User: The target is small ribosomal subunit protein bS20 from an Alphaproteobacteria bacterium.

Target sequence: MADHKSALKRIRQTKVRTARNKDRISRIRTFIKKFISSLGSKDANATFKAAQSEIQRGVTKGVLHKNTAGRKISRLNKMLKASEVK

Starting nanobody: QVQLQESGGGLVQAGGSLRLSCAASGRTYSIYYWGWYRQAPGKERELVATITNGGTPKYADSVRGRFTIARDNAKNTVYLQMNSLNPEDTAVYYCNAYAWNERTLEVDTYWGQGTQVTVSS

Folding the sequences together gives this model.
Amino acid sequence: MADHKSALKRIRQTKVRTARNKDRISRIRTFIKKFISSLGSKDANATFKAAQSEIQRGVTKGVLHKNTAGRKISRLNKMLKASEVK
Amino acid sequence: QVQLQESGGGLVQAGGSLRLSCAASGRTYSIYYWGWYRQAPGKERELVATITNGGTPKYADSVRGRFTIARDNAKNTVYLQMNSLNPEDTAVYYCNAYAWNERTLEVDTYWGQGTQVTVSS
């Protein structure tokens, strides 16, 4: 029979972890949105690096798989290159 | 999947005007960036104008003051108004759109087939 205290502890820890992961996904979304809004401007390189960094932190914190993060960064870089005025 | 279709190209005299349209159809991804590019024979494709949701339009130096990009988000359509055309504007014009699903953070890039603009002297 499962220990009542152990069950409550697992519920509390899952709730904290879920909230932390949601906050990190929201932060990544915000940085991607900033980069997308900056496409074609002089700020695009800086916002790209910031979005890349936040996506990589998602991997470090276990919110994103490494391969998923790599694909997202690659697609953002492709957008940056396509948006550059020559 | 999103499909882009350009229209409005054609033959025009120097000094004239054309309005290009690009309509998106297909899946309901949010389009957040539109671009117009052009490619003249023997040249690399170049960026002409861009616009984002809520962002200020941006233009290549060669077209600033003559071309205007505008969007109609309700119709998923972007326009390029081209005024004071000269023979150097002759090219195939391509519409480009970036769409993303904010829930999954997936981003995709789409291109149209192109529309020919020919400016005669």

All structures and outcomes here are model predictions, untested by experiment.

How does binding shift, if at all, with the binder mutations Y32F and Y33P?

Expert: Predicted binding shifts downward. The binder's Y32 lies against target I36 and M79, and its Y33 against L39 and S83. The mutant cannot be placed reliably, and neither mutation can be blamed alone.

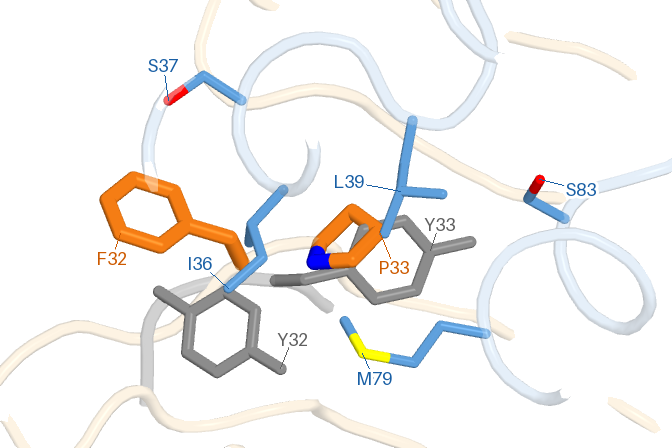
Y32F and Y33P near target I36, L39 and M79, with old side chains gray, new ones orange and target residues blue. Here and below, any dashes link polar atoms that lie close in one sampled model; only those that persist from model to model count as bonds in the text.

User: Is binding increased, decreased or unchanged by Y98F?

Expert: Decreased, in the prediction. Y98, in CDR3, touches target L39 and M79 and hydrogen-bonds to the M79 backbone. Phenylalanine lacks the hydroxyl, but without a dependable pose the cause is uncertain.

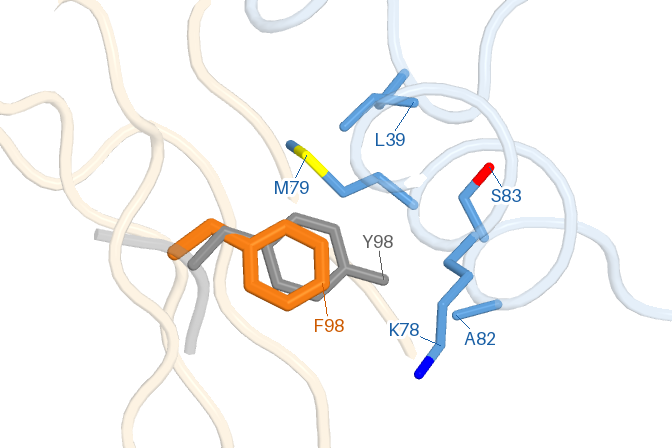
Y98F near target L39 and M79.

User: Is E106K a downgrade from the incumbent, our best design so far?

Expert: Yes, a predicted downgrade. E106 forms salt bridges with target K72 and R75, which would plausibly repel lysine. The mutant's placement is unresolved.

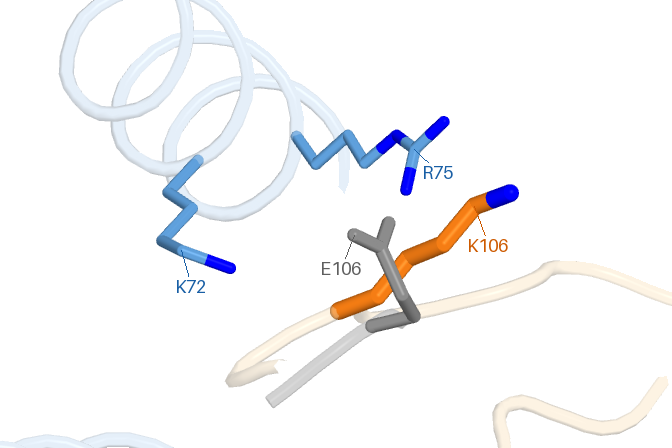
E106K beside target K72 and R75.

User: Does Y98I give better affinity than the incumbent?

Expert: Yes, better predicted affinity, and it becomes the incumbent. I98 keeps target M79, trades L39 for I36 and loses the hydrogen bond, while binder Y32 and K58 gain hydrogen bonds to target S37. Since phenylalanine also lacks the hydroxyl, isoleucine's compact, branched shape may be what suits this hydrophobic patch.

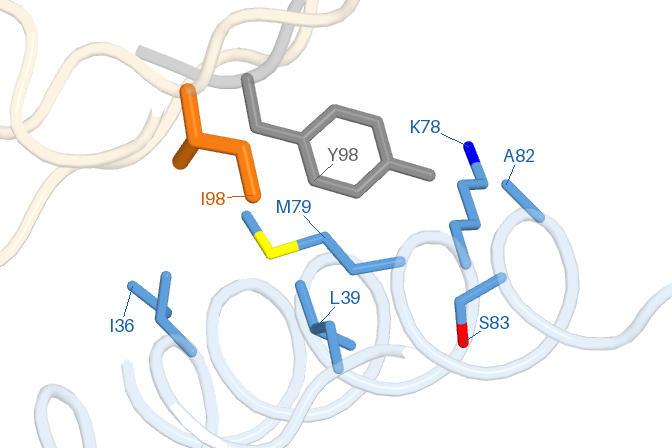
Y98I near target I36, L39 and M79.

User: How does binding shift with E102W?

Expert: Downward, as modelled. Tryptophan preserves this CDR3 position's contacts with target R29 and K33 but gives up the K33 salt bridge, a likely cost. Binder W100 also loses touch with that lysine.

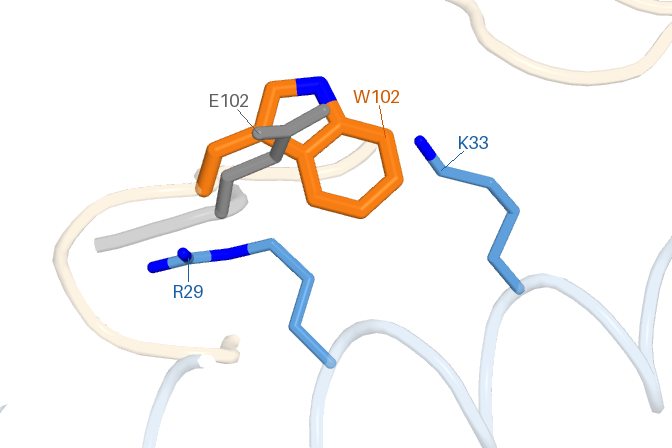
E102W beside target R29 and K33.

User: Classify the effect of K58T on binding.

Expert: Essentially unchanged in the prediction, so K58 stays. Its hydrogen bond from CDR2 to the target's S37 backbone seems dispensable: threonine merely grazes target L39 and G40.

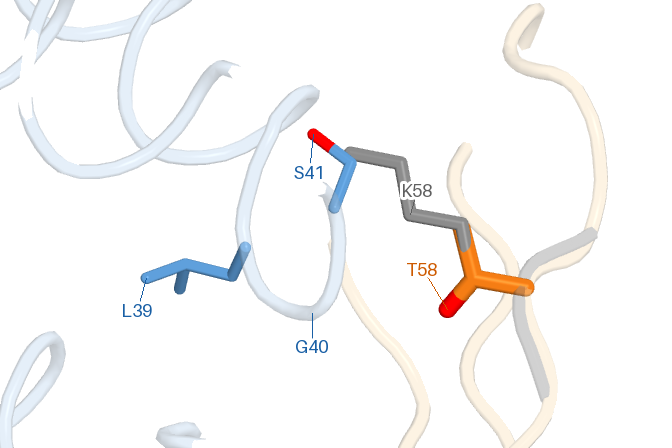
K58T near target L39, G40 and S41, with the old binder overlaid on the new pose.

User: Should Y32R be considered a downgrade?

Expert: Yes, a computed downgrade. Y32, in CDR1, rests on target K33 and I36 and hydrogen-bonds to S37. Arginine finds no lasting contact, perhaps being poorly suited beside the positive K33, and binder I98 loses target I36.

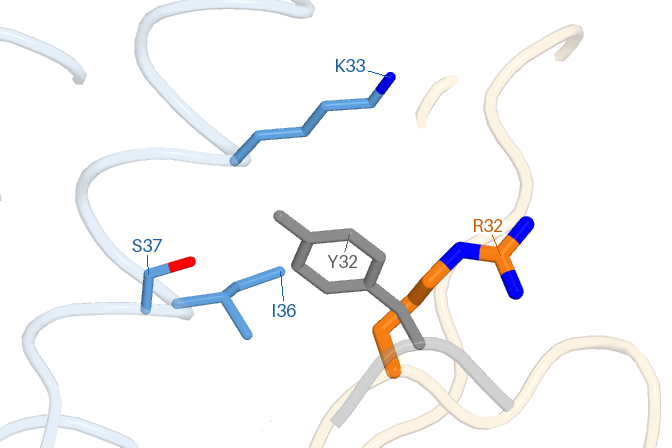
Y32R near target K33, I36 and S37.

User: Does W100F improve affinity?

Expert: Yes, predicted affinity improves, and W100F joins Y98I in the incumbent. Both rings sit against target R29, I32 and K33, so the contacts do not explain the gain. The smaller ring may fit this helix more comfortably.

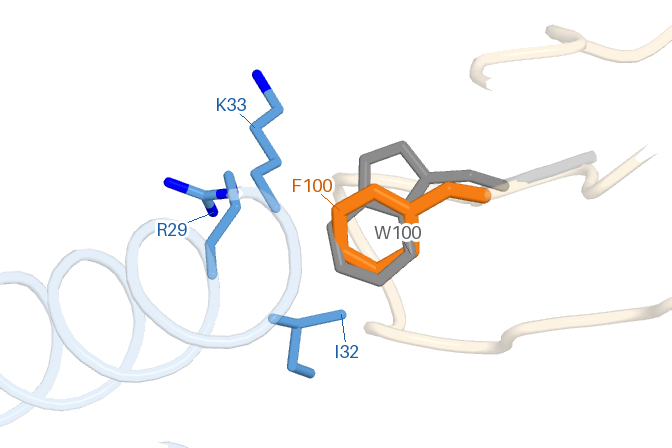
W100F against target R29, I32 and K33.

User: Which way, if any, does binding shift with Y33L and F100L together?

Expert: Sharply downward, in the model. L33 retains target I36 and L39, while L100 keeps target I32 and K33 but loses R29. Binder Y37 and T52 also part from target S83 and S37, respectively. An aromatic face may matter at either mutated position.

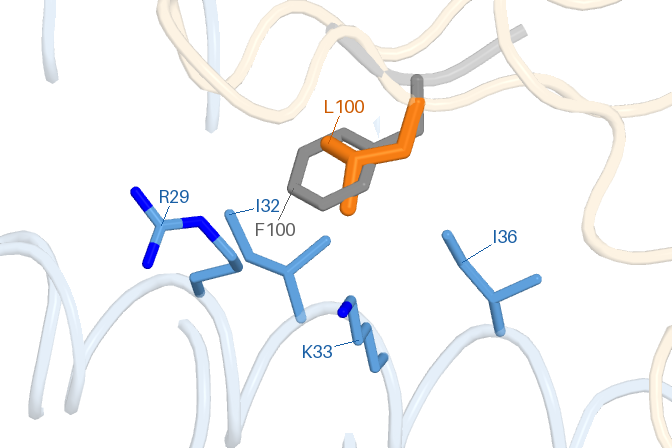
F100L near target R29, I32, K33 and I36.

User: How would you classify I98V with V107I?

Expert: Predicted binding is about unchanged, and neither is kept. V98 still meets target I36 and M79. I107 retains target M79 and its backbone hydrogen bond to R75, and adds I32 and L76. Hydrogen bonds lost from binder Y32 and T104 may offset the extra packing.

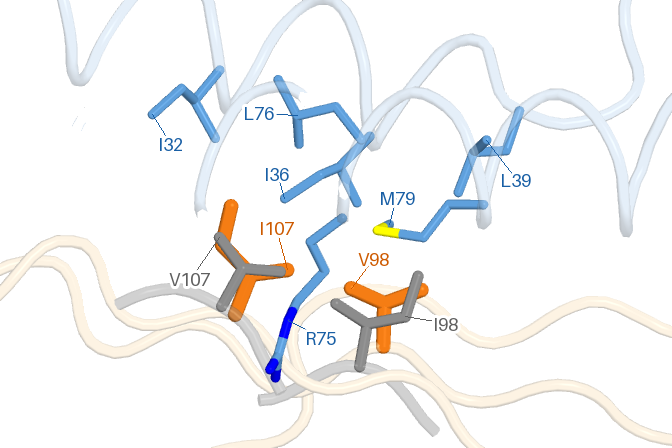
I98V and V107I among target I32, I36, R75, L76 and M79.

User: Is the mutant with Y33F and T50W a downgrade?

Expert: No, a predicted upgrade, and both are carried forward. In CDR2, T50 only brushes target L39, whereas W50 hydrogen-bonds to its backbone and lies against G40. F33 keeps target L39 but releases I36, and binder Y32 loses target I36 and S37. Tryptophan's reach into the target loop may help, though its contribution is not isolated.

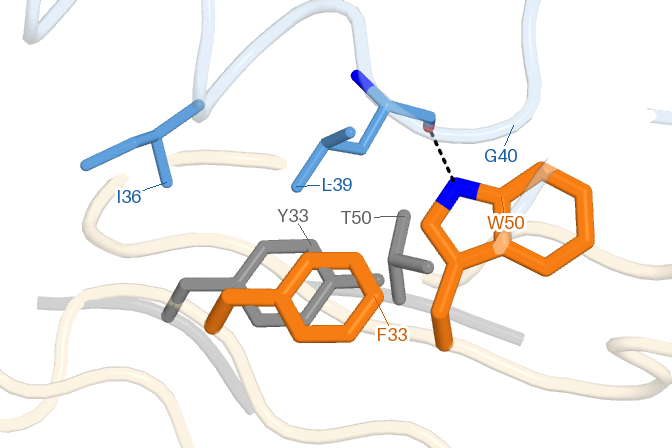
Y33F and T50W near target I36, L39 and G40.

User: Do Y32E and E102Q give better affinity?

Expert: No, expected affinity is about equal, so the incumbent stands. Y32 now contacts only target K33, so perhaps little is lost when E32 just skims K33 and I36. Q102 drops the salt bridge to target K33 but preserves the packing and the backbone hydrogen bond to R29, suggesting the charge is not essential here.

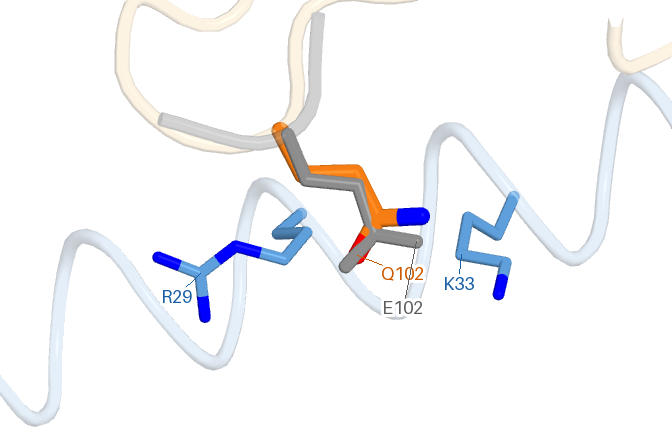
E102Q beside target R29 and K33.

User: How does binding shift with F33L and F100W?

Expert: Predicted binding falls steeply. In the incumbent, F33 touches target L39, and F100 covers target R29, I32, K33 and I36. The mutant has no trustworthy pose from which to judge either replacement.

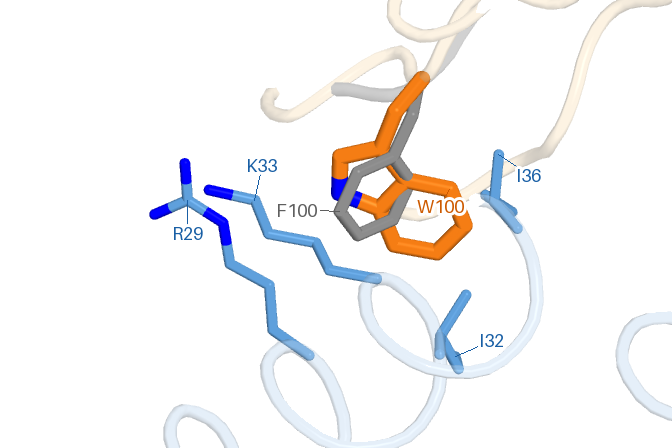
F100W near target R29, I32, K33 and I36.

User: Does E106P leave binding increased, decreased or unchanged?

Expert: Greatly decreased, as computed. By now E106 scarcely reaches target K72, so proline's lack of stable contact explains little. Proline restricts the backbone and may distort CDR3; binder E102 does lose its backbone hydrogen bond to target R29.

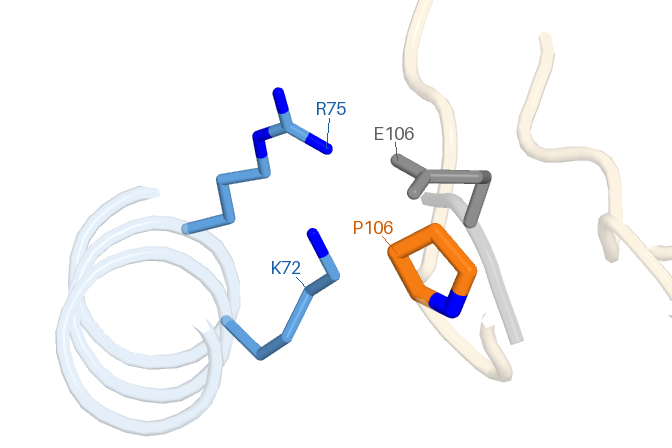
E106P beside target K72 and R75.

User: Would F100W with E102S count as a downgrade?

Expert: Yes, a large predicted downgrade. W100 holds only target R29, losing I32, K33 and I36. S102, probably too short, maintains none of glutamate's contacts with target R29 and K33.

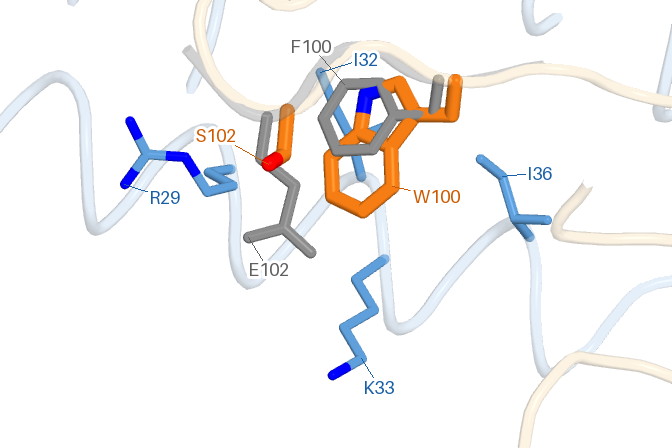
F100W and E102S near target R29, I32, K33 and I36.

User: Does F100W alone give better affinity than the incumbent?

Expert: No, far poorer predicted affinity. W100 again touches only target R29, and binder E102 stops packing against R29 and K33. This mutation could therefore account for much of the loss in both double mutants containing it. Tryptophan reaches target I32 and K33 in earlier designs, so its fit apparently depends on the surrounding residues.

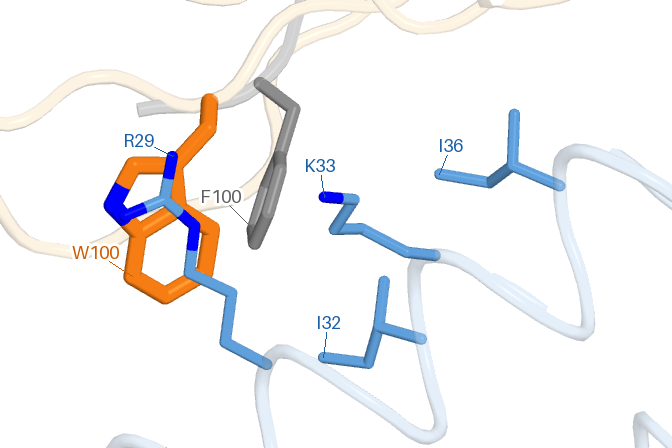
F100W beside target R29, I32, K33 and I36.

User: Which design is best overall, and what does this target want?

Expert: The best carries Y33F, T50W, Y98I and W100F. It is predicted to bind far better than the start, with a confidently modelled interface.

Final sequence: QVQLQESGGGLVQAGGSLRLSCAASGRTYSIYFWGWYRQAPGKERELVAWITNGGTPKYADSVRGRFTIARDNAKNTVYLQMNSLNPEDTAVYYCNAIAFNERTLEVDTYWGQGTQVTVSS

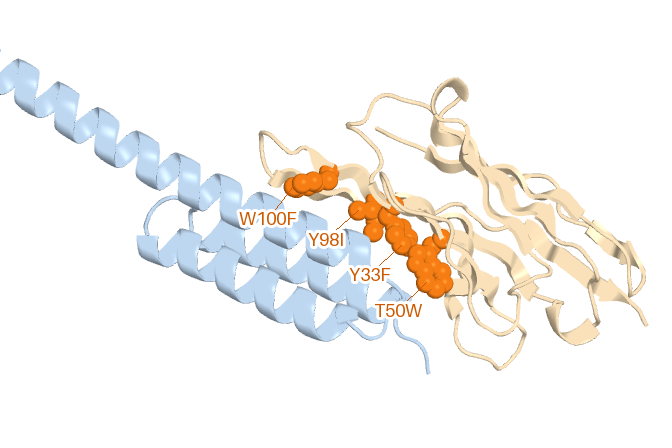
The final complex, with the target pale blue, the binder pale orange and side chains changed from the start as orange spheres.

The predictions favor a CDR3 that lays well-sized hydrophobic side chains on the target's helices: isoleucine at 98 against M79, phenylalanine at 100 across R29, I32, K33 and I36, leucine at 105 against I25, I28 and R29, and valine at 107 against L76 and M79. At binder position 102 they favor a long polar side chain, glutamate or possibly glutamine. Binder D108 and E44 supply salt bridges to target R75 and K86, respectively, though no mutant probes them. At the target's L39 and G40 loop, the favored partners are the binder's aromatic F33 and W50 together.

In the binder, the predictions disfavor positive charge at 32 or 106, proline at 106, phenylalanine at 98, and tryptophan at 100 or 102. Proline or leucine at 33, leucine at 100 and serine at 102 also warrant caution, although each appears only alongside another mutation.